The target is a PAAR domain-containing protein from Gammaproteobacteria.

Target sequence: MRTIIQGKKVILVGDTTTTGGKVLSGSPLANQTQALARKGDPVFCPACKATGMISEGSTLANIAGVEIALEGHKVTCGCPDGCKLVASA

Starting minibinder sequence: SEKKFKKLLKKFKKIFQKKFNDDEAKDMQELLESFIKTGLKNPKVRRLIIIVDDDKITLEAEEQ

Predicted complex (target, then binder):
């Protein structure tokens, strides 16, 4: 069952974005099956054919001082607007 | 042992309930349980570090 923080699902490696992107890698700590993503983790953006990064995180929880990413958090890539994380089931 | 793990989780639950609202405390408890279970399965992890501040939780794993 996916952890929820501040009413939002945590993001795991392989989750998607609103622009069809995917989270490429995550933290060294994971829940049982997938690595938890954090602010700064790489996200592939198919619209720009480039790797961007997660640019937001939770102020409530972090791993080794780096904030955990939640669904709806912003991704910065070659598409500066409208790219946000989606928790894929 | 599993009994000691459950007692530890109860102690953290009380701490979270004092420092955070009910929803936040529940979220932190679930995250903490998942973190410890994952860390215990990883043979490279030597020590799990949990820091509870007034406004956040920090989770760290020390590797060998």
């Amino acid at each position: 069952m996916r952890t929820i923080i501040q009413g939002k699902k945590v993001i795991l490696v392989g989750d998607t974005t609103t622009t069809g992107g995917k989270v490429l890698s995550g933290s060294p700590l994971a829940n049982q099956t997938q690595a938890l993503a954090r602010k700064g983790d790489p996200v592939f953006c198919p619209a720009c054919k480039a790797t961007g990064m997660i640019s937001e995180g939770s102020t409530l929880a972090n791993i080794a001082g780096v904030e955990i990413a939640l669904e709806g958090h912003k991704v910065t890539c070659g598409c500066p607007d409208g790219c946000k994380l989606v928790a894929s089931a | 042992s599993e009994k000691k793990f459950k007692k530890l989780l109860k102690k953290f639950k009380k701490i979270f309930q004092k420092k955070f609202n009910d929803d936040e405390a529940k979220d932190m408890q679930e995250l903490l349980e998942s973190f410890i279970k994952t860390g215990l399965k990883n043979p490279k992890v030597r020590r799990l570090i949990i820091i509870v501040d007034d406004d956040k939780i920090t989770l760290e794993a020390e590797e060998q």

All the structures and binding effects here are computed, and it would take experiments to confirm them.

## Candidate 1: Met28

We begin in the binder's second helix with Met28 to Leu, and the predicted verdict is an improvement. Both side chains rest against target Leu60, so the partner stays the same. Leucine is less flexible and may simply fit that hydrophobic spot better. This becomes the current lead.

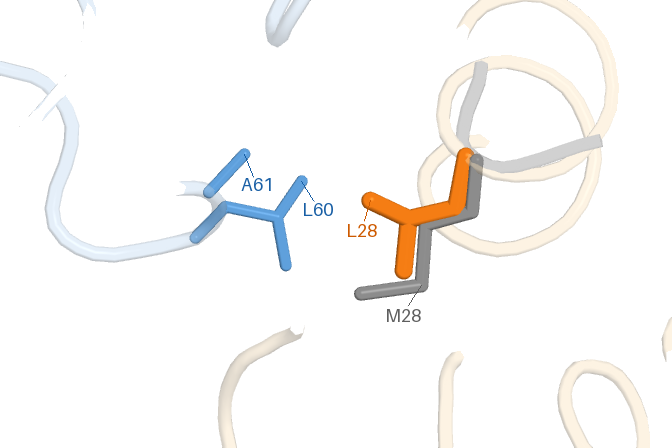
Met28 to Leu beside target Leu60 and Ala61, with the old side chain gray, the new one orange and target residues blue. Each close-up shows one of several predicted models, with close polar atoms joined by dashes; some don't hold up in repeat predictions, and the text doesn't count them.

## Candidate 2: Asp27 and Ile57

For the variant with Asp27 to Glu and Ile57 to Val, predicted binding improves. On the helix, Glu27 keeps aspartate's contact with target Ile5 and hydrogen bond to the Gln6 backbone, adding contact with Ile4 and a bond to the Gly7 backbone. On the binder's second strand, Val57 loses contact with target Ala61 but still pairs with the backbone of Leu60 and Asn62.

Glutamate's longer reach is a plausible explanation, though we cannot separate the two changes. We carry both forward.

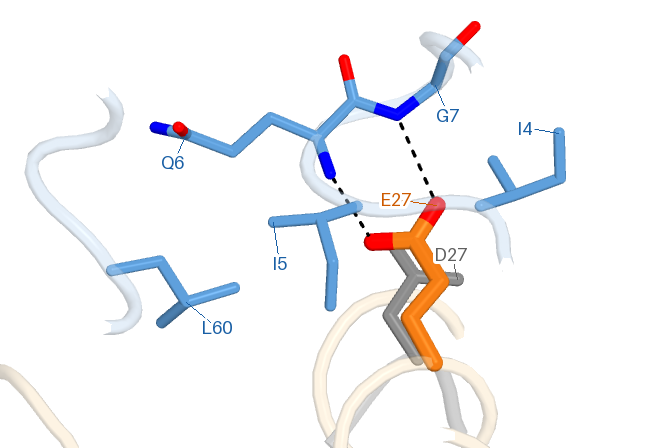
Asp27 to Glu, with target Ile4, Ile5, Gln6 and Gly7.

## Candidate 3: Glu27

In the prediction, Glu27 to Thr renders the binder far less sticky toward the target. Threonine touches target Thr3 and Ile5 and bonds to the Ile4 backbone, but the bonds to Gln6 and Gly7 disappear. It seems too short to reach that part of the loop, so Glu27 stays.

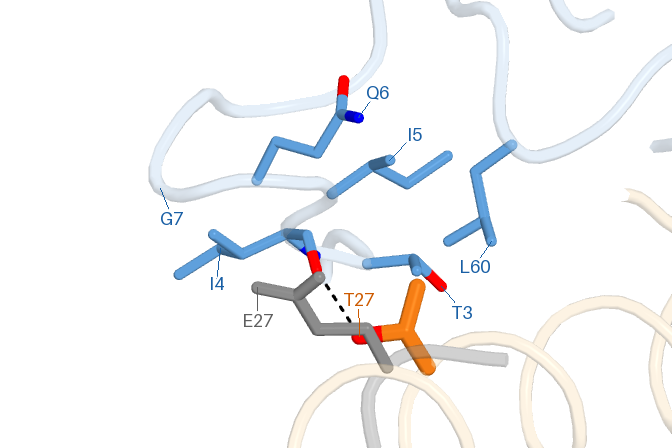
Glu27 to Thr, alongside the target loop from Thr3 to Gly7.

## Candidate 4: Leu59 and Ala61

Against the current lead, Leu59 to Ile with Ala61 to Ile is predicted to give a poorer binder. On the strand, Ile59 keeps the backbone bonds to target Asn62 and Ala64. Ile61 reaches beyond target Leu29 to Pro28 and Ile63, and the helix gains contacts too, while binder Glu60 leaves target Ala64.

So more contact need not help. The two branched side chains may fit awkwardly, but we cannot single out either, and neither is kept.

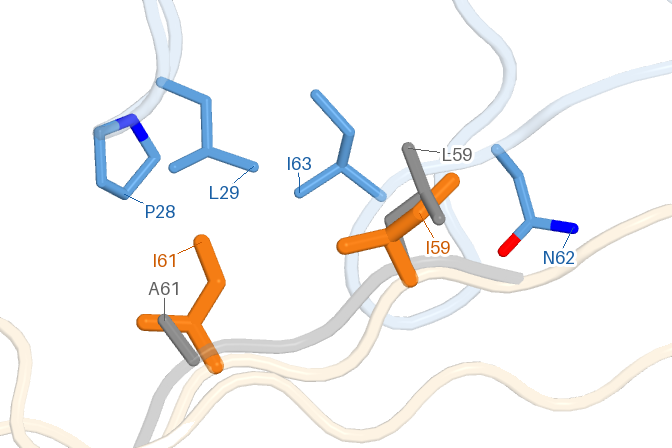
Leu59 to Ile and Ala61 to Ile, with target Pro28, Leu29, Asn62 and Ile63.

## Candidate 5: Lys26 and Ile36

As for Lys26 to Glu with Ile36 to Leu, the binder is expected to bind about as well as before. Neither helix position has a lasting target contact, before or after, which may be why even a charge reversal passes unnoticed. The current lead stands.

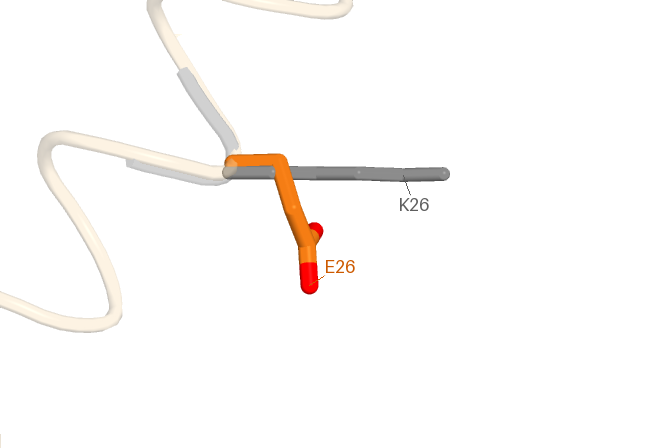
Lys26 to Glu, with no target residue near enough to draw.

## Candidate 6: Lys56

With Lys56 to Arg, the computed affinity hardly moves. This binder loop residue lies against target Leu60 in either form. Both side chains have a long carbon stem beneath their charge, and that is presumably what the leucine meets. We keep lysine.

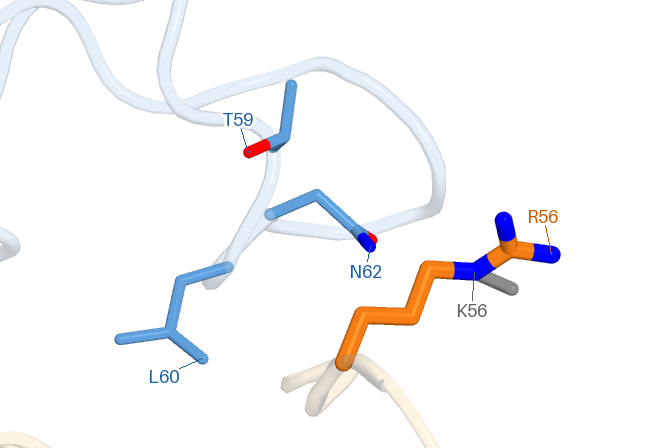
Lys56 to Arg, near target Thr59, Leu60 and Asn62.

## Candidate 7: Asp23 and Glu30

Asp23 to Glu and Glu30 to Asp add up to a neutral change in predicted binding. Helix position 23 makes no steady contact either way, and shortening residue 30 removes only a glancing touch on target Thr3. Both charges are preserved, so little seems at stake. Neither change goes forward.

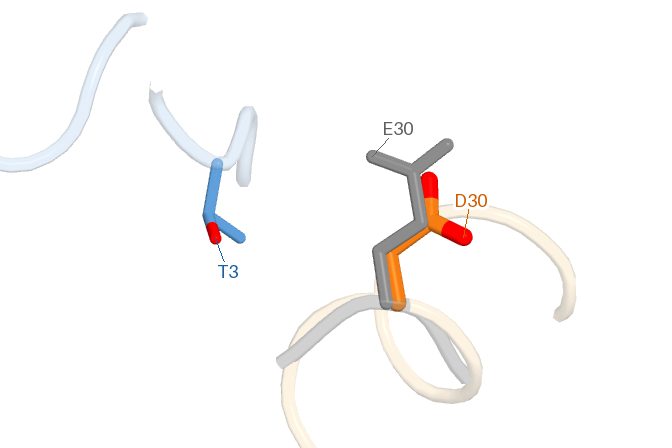
Glu30 to Asp, with target Thr3.

## Candidate 8: Thr38

For the Thr38 to Asn variant, modelled binding stays about the same. In the current lead, this helix threonine leans on target Asn31. Asparagine also touches Leu29 and Gln32 and hydrogen bonds to the backbone of Ala30 and Asn31. Those bonds may only repay the cost of taking its amide out of water. Thr38 remains.

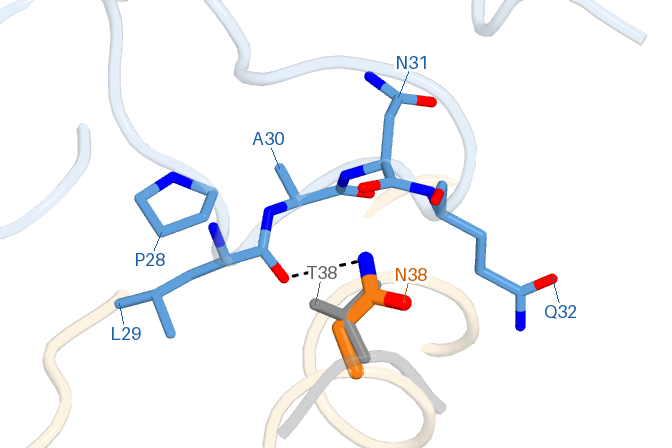
Thr38 to Asn, beside the target loop from Pro28 to Gln32.

## Candidate 9: Phe35

Phe35 to Thr is predicted to make the binder neither more nor less sticky. The smaller helix residue still meets target Leu29, and binder Leu48 now joins it. Binder Ser34 and Thr38 also gain hydrogen bonds to target Asn31 and the Ala30 backbone, respectively. These adjustments may offset the missing ring. We continue with Phe35.

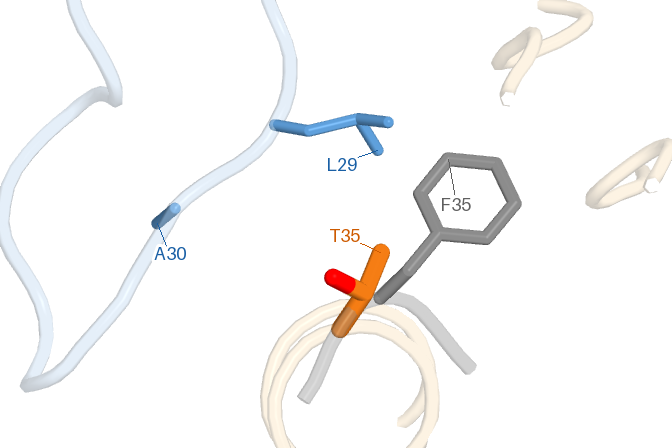
Phe35 to Thr, with target Leu29 and Ala30.

## Candidate 10: Glu27

Compared with the current lead, Glu27 to Tyr is predicted to leave us a far poorer binder. The ring touches target Thr3, Ile5, Val10, Leu60 and Ala61, but the backbone bonds to Gln6 and Gly7 are gone. Binder Leu31 also loses target Thr3 and Ile5. Tyrosine apparently gives up a polar anchor and disturbs a neighbor, so we keep glutamate.

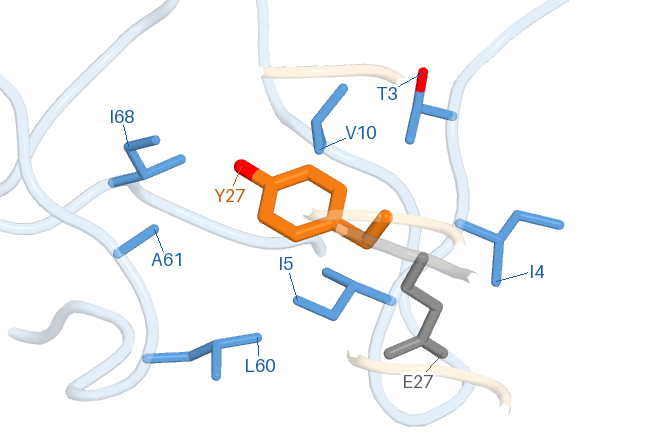
Glu27 to Tyr, among target Thr3, Ile5, Val10, Leu60 and Ala61.

## Candidate 11: Asn42

As for Asn42 to Tyr, predicted binding ends up about where it was. This binder loop position goes from no stable contact to just grazing target Pro28. Hydrogen bonds appear from binder Ser34 to the target's Ala30 backbone and from binder Lys41 to target Gln32, but they may be too exposed to matter. The change is set aside.

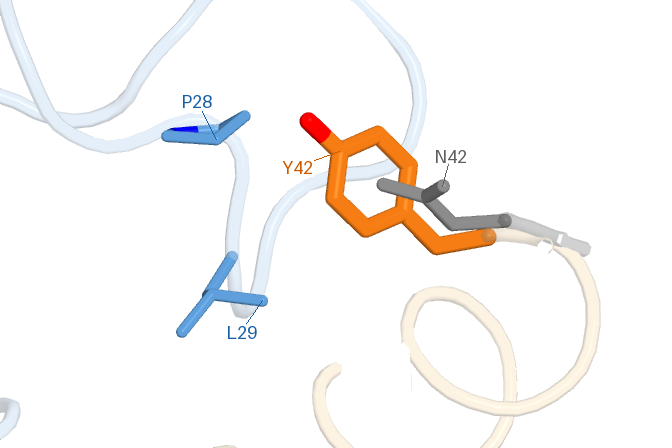
Asn42 to Tyr, near target Pro28 and Leu29.

## Candidate 12: Phe20 and Glu24

Under Phe20 to Tyr and Glu24 to Phe, the computed affinity drops sharply. Both original residues, one in a loop and one on the helix, press against target Leu60. Phe24 still does, but Tyr20 loses its hold, and binder Leu31 leaves target Thr3. The added hydroxyl, the new ring or both may upset the fit around Leu60. Neither is kept.

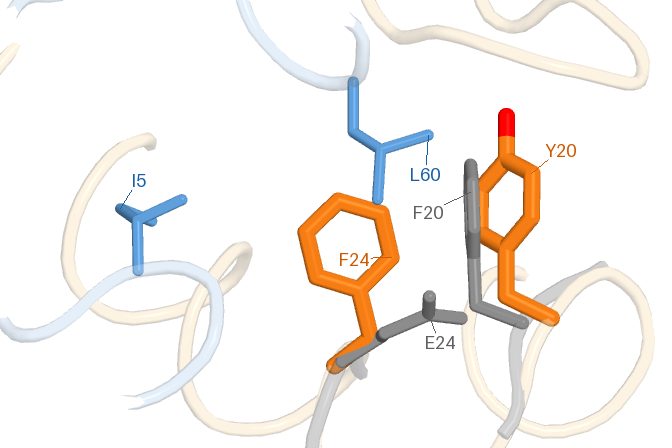
Phe20 to Tyr and Glu24 to Phe, with target Ile5 and Leu60.

## Candidate 13: Glu27 and Leu28

The verdict on Glu27 to Leu with Leu28 to Pro is a large predicted setback. The binder can no longer be placed reliably on the target, so we have no new contacts to read. Chemically, leucine's side chain cannot hydrogen bond to target Gln6 and Gly7, and proline may distort the helix where it meets target Leu60. The current lead is unchanged.

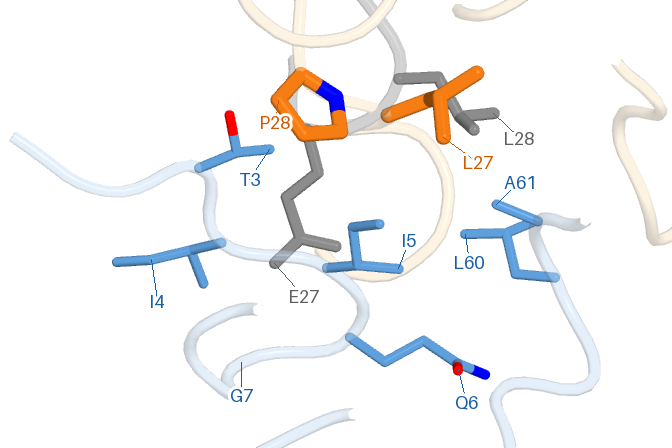
Glu27 to Leu and Leu28 to Pro, with target Thr3 through Gly7, Leu60 and Ala61.

## Candidate 14: Glu24 and Leu28

For the variant with Glu24 to Trp and Leu28 to Ile, predicted binding deteriorates severely. Both original residues contact target Leu60, and the new arrangement is too uncertain to describe. Tryptophan may crowd the site, and isoleucine, branching near the backbone, may suit this helix less well. We drop both.

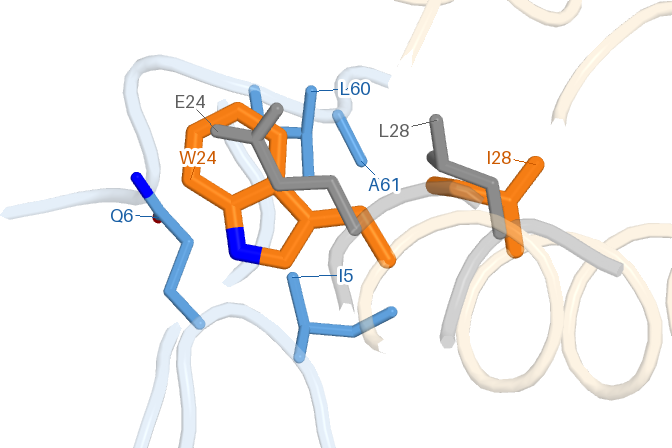
Glu24 to Trp and Leu28 to Ile, with target Ile5, Gln6, Leu60 and Ala61.

## Candidate 15: Ser34

Ser34 to Val is predicted to make the binder stickier toward the target. Serine has no consistent contact in the current lead, whereas valine settles against target Ala30 and Gln32. Binder Leu31 loses target Thr3, but the new nonpolar surface on the helix seems to outweigh that. Val34 joins the current lead.

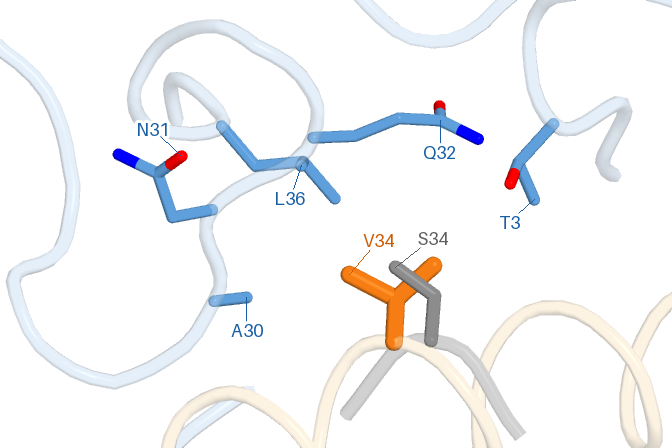
Ser34 to Val, with target Thr3, Ala30, Asn31, Gln32 and Leu36.

## Candidate 16: Thr58

Against the current lead, Thr58 to His is predicted to leave binding essentially unchanged. Either strand residue touches and hydrogen bonds to target Asn62, so histidine appears to do the same job. Binder Leu59 gains contact with target Ile63, to no clear benefit. We keep threonine.

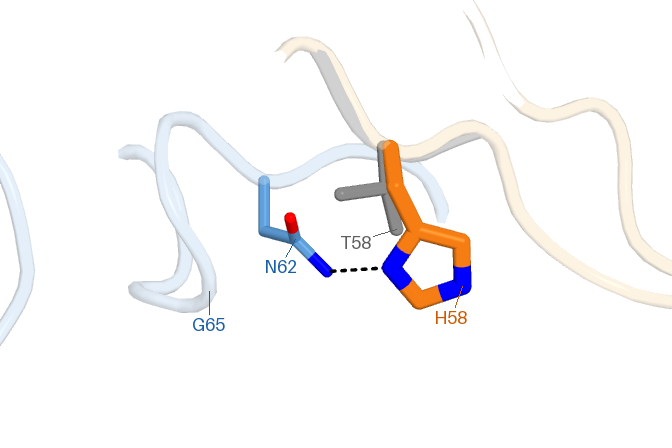
Thr58 to His, beside target Asn62 and Gly65.

## What the target wants

The best design is candidate 15, which carries Asp27 to Glu, Met28 to Leu, Ser34 to Val and Ile57 to Val. It is predicted to bind far better than the starting design, with a confidently modelled interface.

Final sequence: SEKKFKKLLKKFKKIFQKKFNDDEAKELQELLEVFIKTGLKNPKVRRLIIIVDDDKVTLEAEEQ

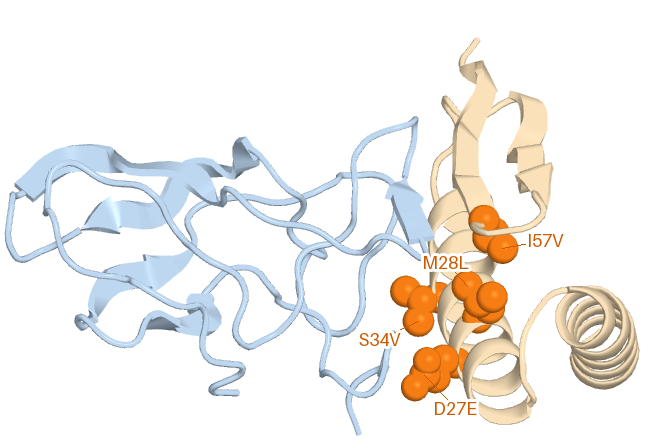
The whole final complex, with the target pale blue, the binder pale orange and side chains that differ from the start as orange spheres.

So what do the predictions favor? They favor a binder strand, residues 57 to 59, that pairs with the backbone of target Leu60, Asn62 and Ala64, with a hydrogen bonding side chain at 58. Around target Leu60 they favor a close cluster of binder Phe20, Glu24 and Leu28, with lysine or arginine at 56.

Along the helix, they favor glutamate at 27, reaching the backbone of target Gln6 and Gly7, and a small hydrophobic valine at 34 against target Ala30 and Gln32. Binder Leu31 covers target Ile5 and Ile68, while binder positions 35 and 38, near target Leu29, tolerate the alternatives tried.

They argue against threonine or tyrosine at 27. They also disfavor the paired changes that bring aromatic bulk to 24, proline or isoleucine to 28, or isoleucines to 59 and 61, although individual blame remains uncertain. Above all, they favor protecting the glutamate's hydrogen bonds and the fit around target Leu60 over simply adding contacts.